The site on D67c9873-148d-4e96-a617-e37e28981b5f-CDS, a protein from sordariomyceta, poses a mixed chemical problem. Along a largely helical surface, exposed valines, leucines and methionines lie beside an arginine and a run of acidic side chains. A partner has to cover nonpolar groups without stranding nearby charges away from water. The candidate is a 68-residue minibinder that meets the site with two helices.

Target sequence: MSNKITNARIAELQRLMDRKDELRTTIQEKQDAMQRIVDTMNEEAQTLTSSSAKAVMAARGKVSSTLSYQDEVDSYEIAIARLEELYAEVEAELKGLQELMEPQDST

Starting binder: SAELRRQLREKREERREVLNEILRVIDYIEEQEEKGNEEGVKEGEKRADELFEEALELQNQKMELYNQ

A model of the two together, with the target as the first chain:
Amino acid sequence: MSNKITNARIAELQRLMDRKDELRTTIQEKQDAMQRIVDTMNEEAQTLTSSSAKAVMAARGKVSSTLSYQDEVDSYEIAIARLEELYAEVEAELKGLQELMEPQDST
Amino acid sequence: SAELRRQLREKREERREVLNEILRVIDYIEEQEEKGNEEGVKEGEKRADELFEEALELQNQKMELYNQ
């Protein structure tokens, strides 16, 4: 009984650690993807200059695509924030389980 | 951090508003061209230049926040 409970808790610790690593990897992947979009917007901002009606009207496509890029960034930020909340929950679960498995102080 | 993320969101929202105004100015310029109103076209060009500068400044401010 006691060895089975301890082994189950060790397995749960490992599962939570693996889950935390998966979340960290997913967060990093989304941050990297978002950064590429931000970099693209920076490059386009360097080219969004105009001193004539023809150039301003030709810029419509770039302005519209920049608005779409900003919507994508907002979506990434929402997803990352939710993933960071999940990460914090897993960390709290890990701490709670680790405290249950620690020997009590002699006092 | 939640505060940095909030500041970035605010800058993106400000830039979005400027970009939408640029689209409205482009529509205005097109209408003035169809009417043959050269003064309206030049007014629209001046407004668009101001908005492009504002959008660039907002993007630069966003990049400063990202680099924190």
């Amino acid at each position: 009984m006691s060895n089975k409970i301890t082994n189950a808790r060790i397995a749960e610790l490992q599962r939570l650690m693996d889950r935390k690593d998966e979340l960290r990897t997913t967060i990093q992947e989304k941050q990297d993807a978002m950064q590429r979009i931000v970099d693209t917007m920076n490059e386009e901002a360097q080219t969004l200059t105009s001193s004539s009606a023809k150039a301003v009207m030709a810029a419509r496509g770039k302005v519209s695509s920049t608005l779409s890029y900003q919507d994508e960034v907002d979506s990434y930020e929402i997803a990352i924030a939710r993933l960071e909340e999940l990460y914090a929950e897993v960390e709290a679960e890990l701490k709670g389980l680790q405290e249950l498995m620690e020997p009590q102080d002699s006092t | 951090s939640a505060e940095l993320r909030r500041q970035l969101r605010e800058k993106r929202e400000e830039r979005r508003e400027v970009l939408n105004e640029i689209l409205r100015v482009i529509d205005y310029i097109e209408e003035q061209e169809e009417k043959g109103n050269e003064e309206g076209v030049k007014e629209g060009e001046k407004r668009a230049d101001e908005l492009f500068e504002e959008a660039l400044e907002l993007q630069n401010q966003k990049m400063e926040l990202y680099n924190q």

All structures and binding changes here are computed predictions, and none has been observed experimentally. Every substitution is in the binder, and each trial is compared with the best design so far, called the reference.

## Trial 1: Asp27Glu

Asp27, on the first helix, forms a salt bridge with target Arg60. The verdict on Asp27Glu: a predicted equivalent binder, leaving the reference unchanged. The longer glutamate only grazes Arg60, while binder Gln59 reaches target Ala45. The original bridge may be dispensable, since binder Glu30 also pairs with Arg60.

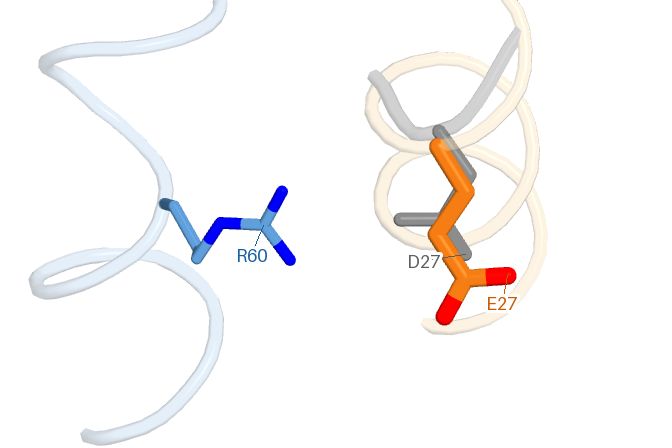
Asp27Glu beside target Arg60, with the old side chain in gray, the new one in orange and target residues in blue. Dashes in these pictures mark polar contacts in a single prediction; the text goes by what most predictions agree on, which may be fewer bonds.

## Trial 2: Arg5Val and Arg16Trp

On the first helix, Arg5 pairs with target Glu84, while Arg16 lies against target Leu67 and bridges Asp71 and Asp74. Against the reference, Arg5Val with Arg16Trp computes as worse. No reliable bound arrangement emerges. Removing positive charges from an acidic stretch is a plausible cause, though the two effects cannot be separated.

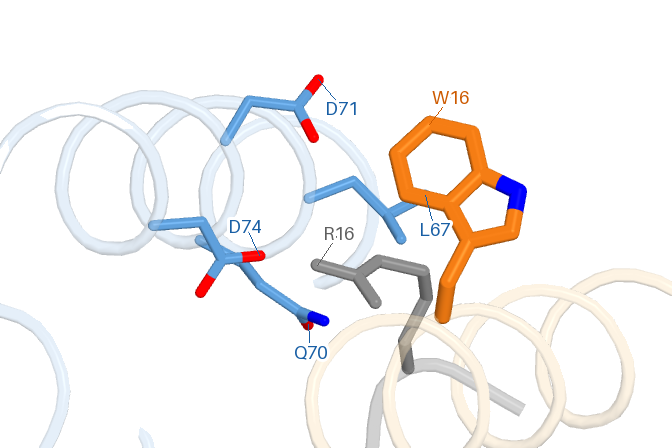
Arg16Trp with target Leu67, Gln70, Asp71 and Asp74.

## Trial 3: Arg5Phe

Arg5Phe alone replaces the partner of target Glu84. For this variant, predicted affinity declines. Its placement on the target is uncertain, but neither phenylalanine nor the earlier valine can form a salt bridge, which suggests that charge matters here.

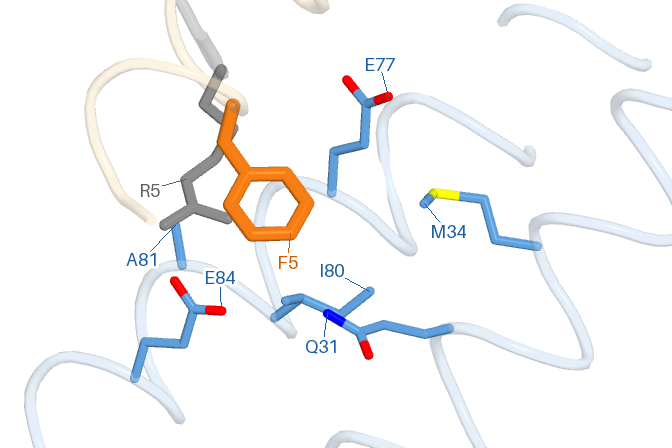
Arg5Phe near target Glu77, Ile80, Ala81 and Glu84.

## Trial 4: Phe52Leu and Tyr66Phe

On the second helix, Phe52 covers target Leu48, Val56 and Val63, and Tyr66 touches target Val38. Logged Phe52Leu with Tyr66Phe; predicted affinity for the target worsens. The complex is too uncertain to read. Leucine may underfill the nonpolar patch, or the tyrosine hydroxyl may be missed.

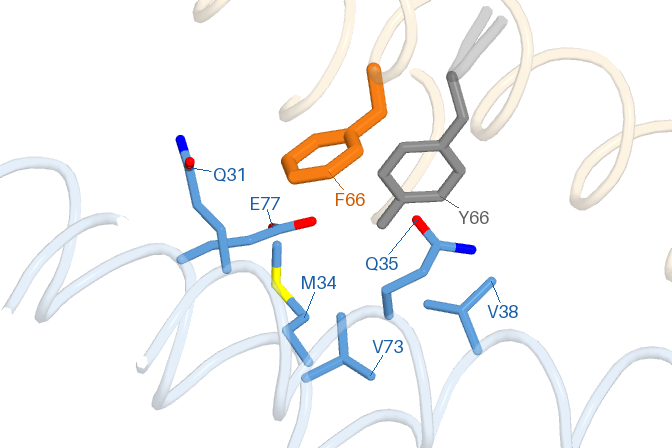
Tyr66Phe near target Met34, Val38, Val73 and Glu77.

## Trial 5: Asn20Tyr and Arg24Glu

Asn20 rests against target Leu67, while Arg24, a turn along the first helix, has no lasting target contact. The verdict on Asn20Tyr with Arg24Glu: a predicted improved binder, and the new reference. Tyr20 still meets Leu67, and Glu24 stays unengaged. An aromatic ring may cover leucine better than a small amide does, but the charge reversal could also contribute.

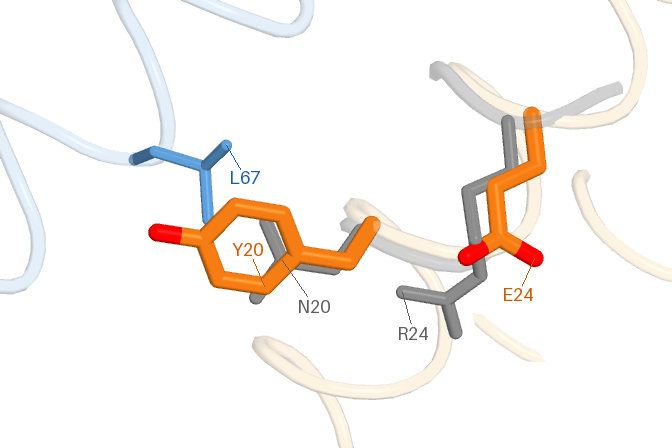
Asn20Tyr and Arg24Glu, with target Leu67.

## Trial 6: Ile26Val and Glu30Asn

On the first helix, Ile26 nestles among target Val56, Met57 and Arg60, and Glu30 touches Met57 and pairs with Arg60. Against the reference, Ile26Val with Glu30Asn computes as far worse. No dependable binding geometry is found. Shortening both side chains and removing a charge probably weakens their shared hold on this patch.

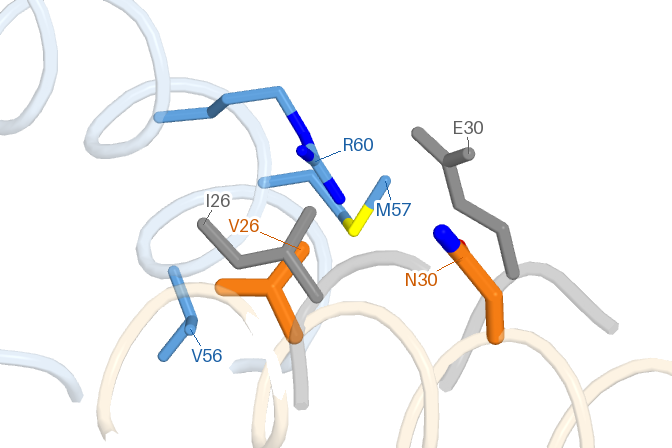
Ile26Val and Glu30Asn with target Val56, Met57 and Arg60.

## Trial 7: Arg16Tyr and Leu23Trp

Arg16 spans target Leu67, Asp71 and Asp74, and Leu23, further along the helix, meets target Val63. For the Arg16Tyr and Leu23Trp variant, predicted affinity declines sharply. The binder has no well-defined placement. Lost salt bridges, crowding by tryptophan, or both could be responsible.

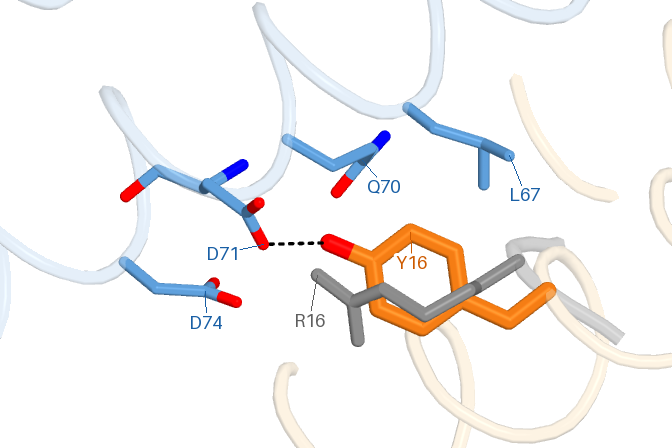
Arg16Tyr with target Leu67, Gln70, Asp71 and Asp74.

## Trial 8: Ile29Val and Glu45Asp

Ile29, on the first helix, touches target Ala53, Val56 and Met57. Glu45, on the second, lies against target Ser52 and Ala53 and hydrogen-bonds to the Ala53 backbone. Logged Ile29Val with Glu45Asp; predicted affinity worsens. Val29 reaches only Met57, and Asp45 keeps Ser52 and the hydrogen bond but no longer rests on Ala53. Binder Ile26 and Glu33 lose Met57, suggesting that the shorter side chains loosen this end.

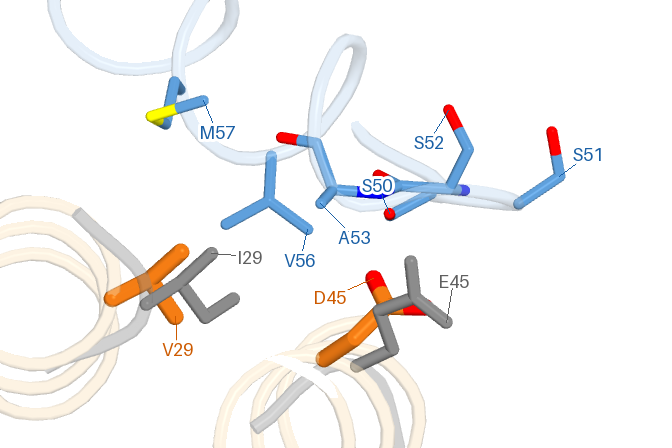
Ile29Val and Glu45Asp with target Ser52, Ala53, Val56 and Met57.

## Trial 9: Lys62Met

Lys62, on the second helix, only brushes target Met41 and Gln70. The verdict on Lys62Met: a greatly improved binder by prediction, and the new reference. Met62 merely skims Gln70, while binder Asn60 gains a hydrogen bond to target Gln46. These contacts hardly explain so large a gain. Removing a charge from a partly sheltered position may help the helix settle.

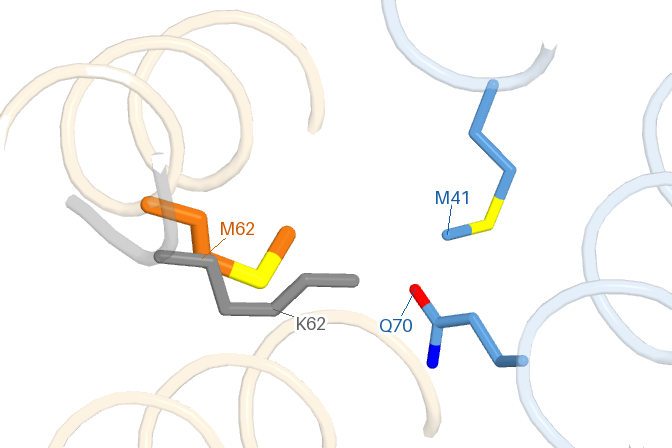
Lys62Met with target Met41 and Gln70.

## Trial 10: Leu19Tyr

Leu19, midway along the first helix, sits among target Val63, Thr66 and Leu67. Against the reference, Leu19Tyr computes as worse. Tyrosine keeps those partners, but binder Phe52 loses target Val63 and binder Leu56 loses target Ala45 and Gln46. The larger ring probably props the second helix away.

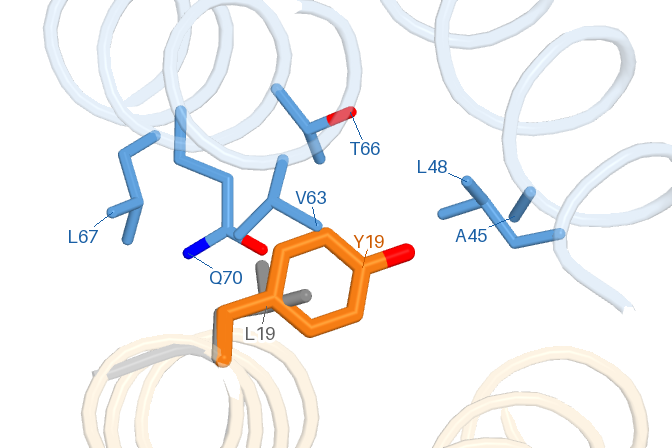
Leu19Tyr with target Ala45, Val63, Thr66 and Leu67.

## Trial 11: Leu23Phe and Ile26His

Leu23 touches target Val63, and Ile26 touches target Val56, Met57 and Arg60. For the Leu23Phe and Ile26His variant, predicted affinity declines sharply. Phe23 spreads to target Arg60, Ser64 and Leu67, His26 adds a hydrogen bond to Arg60, and binder Asp49 bonds to the target's Ser51 backbone. However, binder Glu30 loses its Arg60 salt bridge, and binder Glu33 and Ala48 lose target Met57 and Val56, respectively. The rings seem to make contacts at the expense of the surrounding fit.

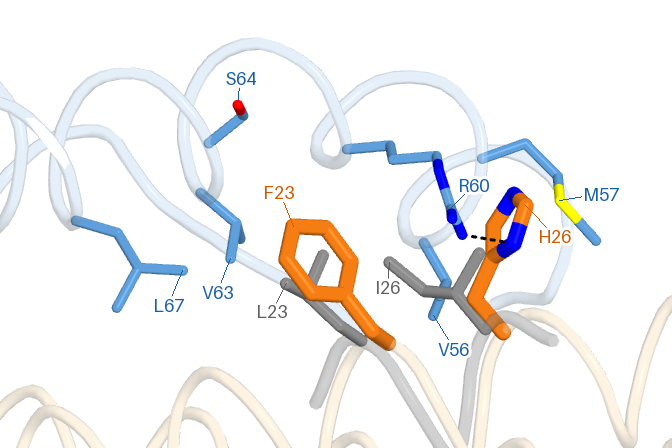
Leu23Phe and Ile26His with target Val56, Met57, Arg60 and Val63.

## Trial 12: Glu30Tyr and Met63Phe

Glu30 engages target Met57 and Arg60, while Met63, late in the second helix, touches target Val38 and Asn42. Logged Glu30Tyr with Met63Phe; predicted affinity worsens. Tyr30 keeps only Met57, Phe63 keeps only Asn42, and binder Glu33 leaves Met57. Either the missing salt bridge or the uncovered valine could account for the decline.

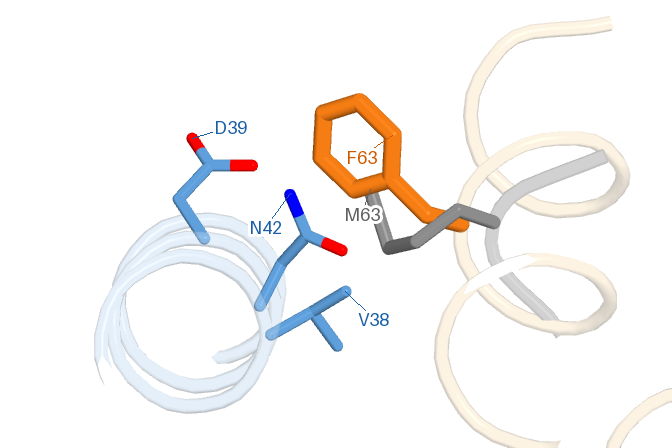
Met63Phe with target Val38, Asp39 and Asn42.

## Trial 13: Arg16Trp and Ile26Phe

Arg16 bridges target Asp71 and Asp74 beside Leu67, and Ile26 fills the space by target Val56, Met57 and Arg60. The verdict on Arg16Trp with Ile26Phe: a severely impaired binder by prediction. No trustworthy complex results. Lost charge and excess bulk are both plausible causes. Every variant at either position has fared badly, but always alongside another substitution.

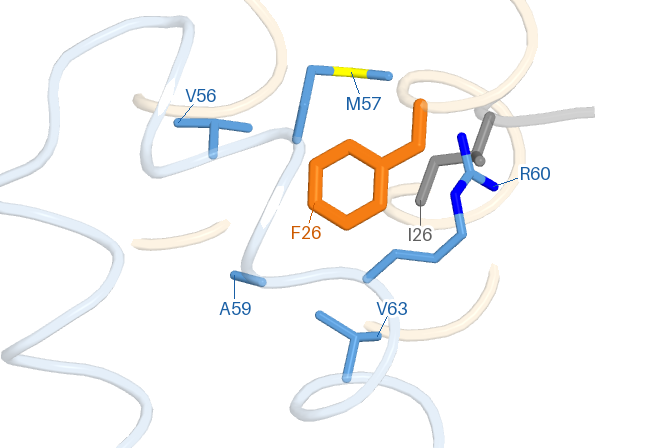
Ile26Phe with target Val56, Met57, Ala59, Arg60 and Val63.

## Trial 14: Ile29Leu and Glu53Lys

In the current reference, Ile29 touches target Val56 and Met57, and Glu53, on the second helix, has no persistent target partner. Ile29Leu with Glu53Lys computes as better and becomes the reference. Leu29 also reaches target Ala53, Lys53 remains free, and binder Arg5 picks up target Glu77. Leucine's shape may suit the patch, or the added positive charge may favor this acidic target.

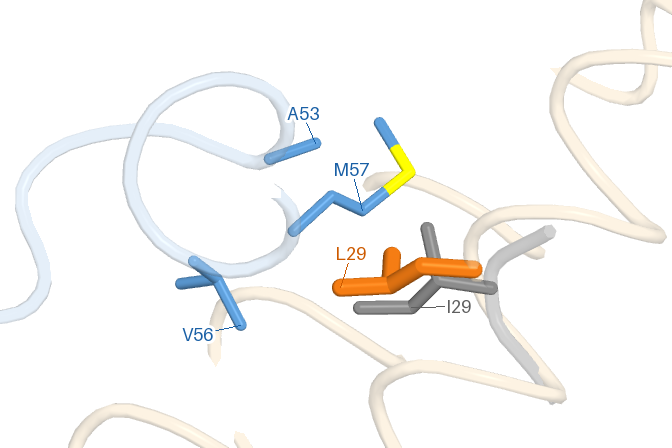
Ile29Leu with target Ala53, Val56 and Met57.

## Trial 15: Glu45Ile

Glu45 lies against target Ser52 and Ala53 and hydrogen-bonds to the latter's backbone. For the Glu45Ile variant, predicted affinity holds steady, and the reference stays. Isoleucine keeps both neighbors without the bond. Binder Asp49 now hydrogen-bonds to target Ser50 and binder Leu23 reaches target Arg60, while binder Leu29, Glu33 and Phe52 each give up contact. The gains and losses apparently cancel.

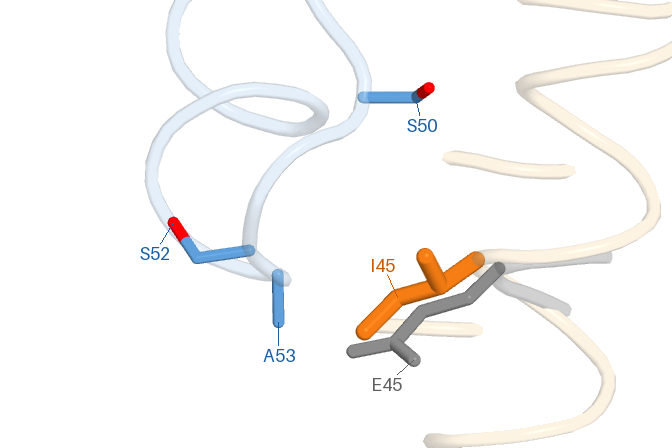
Glu45Ile with target Ser50, Ser52 and Ala53.

## Trial 16: Arg15His and Leu29Ala

On the first helix, Arg15 hydrogen-bonds to target Gln70, and Leu29 covers target Ala53, Val56 and Met57. Logged Arg15His with Leu29Ala; predicted affinity worsens. His15 keeps the hydrogen bond, but Ala29 scarcely reaches Met57. Among other shifts, binder Arg12 loses its backbone hydrogen bond with Gln70. Reduced coverage at position 29 would fit the earlier valine result, although neither change stands alone.

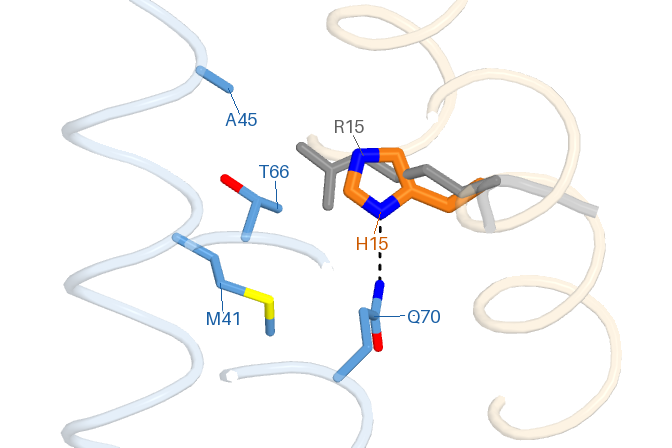
Arg15His with target Met41, Ala45, Thr66 and Gln70.

## Trial 17: Ala2Lys and Glu45Ile

Ala2, at the start of the first helix, has no steady target partner, while Glu45 holds target Ser52 and Ala53. The verdict on Ala2Lys with Glu45Ile: a predicted equivalent binder, not carried forward. Lys2 stays unengaged, and the contacts shift as they do with Glu45Ile alone, so the lysine seems to add little.

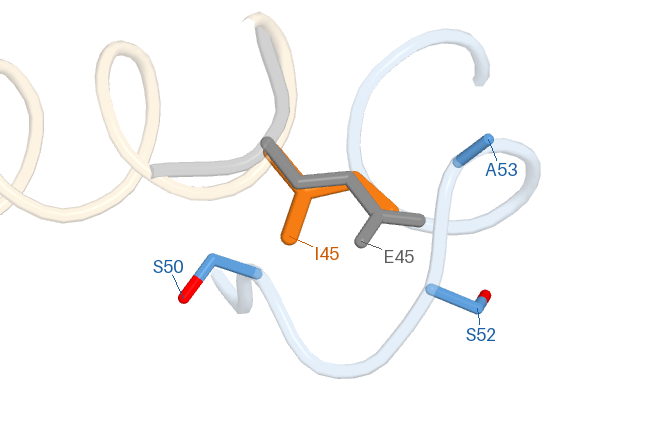
Glu45Ile with target Ser50, Ser52 and Ala53.

## Trial 18: Ala2Lys

Ala2Lys alone changes a position that lies clear of the target. Against the reference it computes as equivalent, and alanine stays. Lys2 finds no partner, though binder Phe52 gains a contact with target Thr49. A charge this far from the interface appears to matter little.

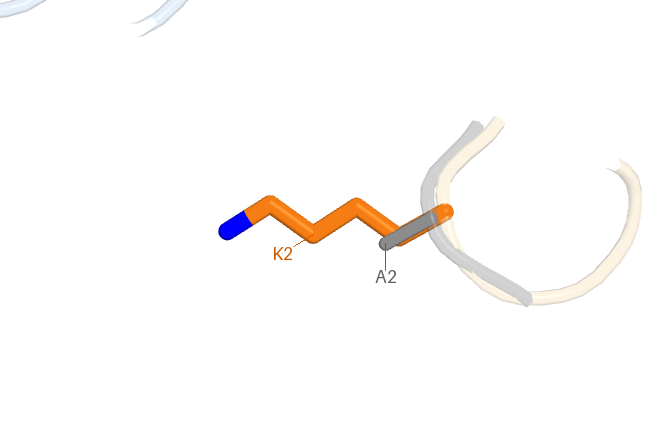
Ala2Lys, with no target residue close enough to be drawn.

## Trial 19: Arg12Gln

Arg12, on the first helix, forms salt bridges with target Asp74 and Glu77, lies against Val73 and makes a backbone hydrogen bond with Gln70. For the Arg12Gln variant, predicted affinity declines. Gln12 keeps the backbone bond and hydrogen-bonds to Glu77, as binder Tyr66 now does, but the salt bridges and Val73 contact disappear. Neutral hydrogen bonds seem a poor replacement for charge pairing here.

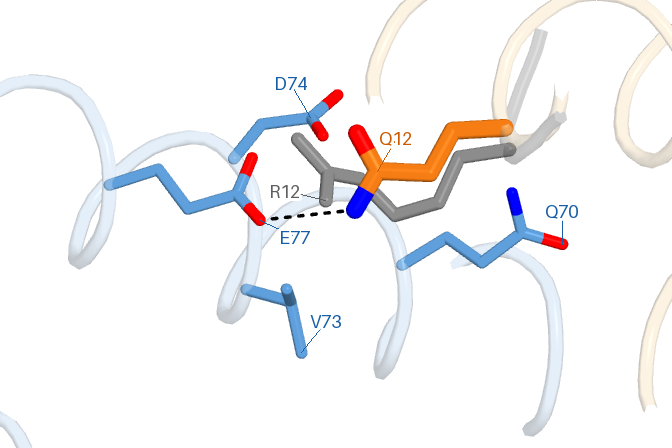
Arg12Gln with target Gln70, Val73, Asp74 and Glu77.

## The resulting design

The best design is the reference from trial 14, carrying Asn20Tyr, Arg24Glu, Ile29Leu, Glu53Lys and Lys62Met. It is predicted to bind far better than the starting binder, with a confidently modelled interface.

Final binder: SAELRRQLREKREERREVLYEILEVIDYLEEQEEKGNEEGVKEGEKRADELFKEALELQNQMMELYNQ

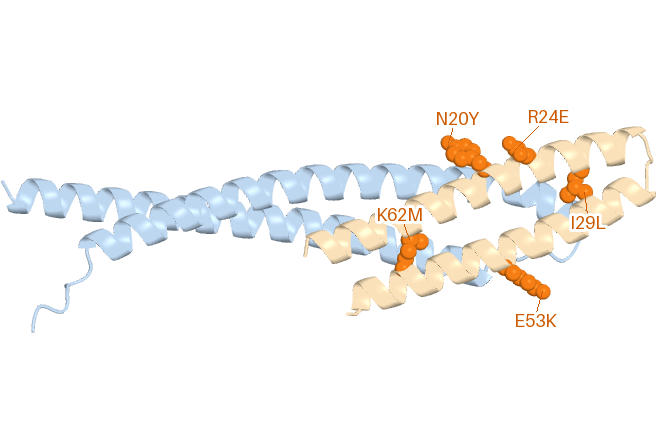
The whole final complex, with the target in pale blue, the binder in pale orange and the side chains that differ from the start as orange spheres.

## What the target wants

The predictions favor positive charge facing the target's acidic run: binder Arg5 for Glu84, Arg12 for Asp74 and Glu77, and Arg16 for Asp71 and Asp74. Single substitutions support the first two, while the case for Arg16 rests on paired changes.

Across the target's nonpolar stretch from Ala53 to Leu67, they favor medium aliphatic side chains at binder positions 19, 23, 26 and 29, flanked by Tyr20 and Phe52, with binder Glu30 pairing with target Arg60. On the second helix, binder Met63 and Tyr66 cover target Val38, and methionine in place of lysine at 62 gives the clearest predicted gain. Binder positions 2, 27 and 45 tolerate the single changes tried.

The predictions argue against neutralizing the arginines that face the acids, putting rings at 19, 23 or 26, and shortening 26 or 29, though much of that evidence comes from pairs. A new contact appears to help only when the neighboring fit survives.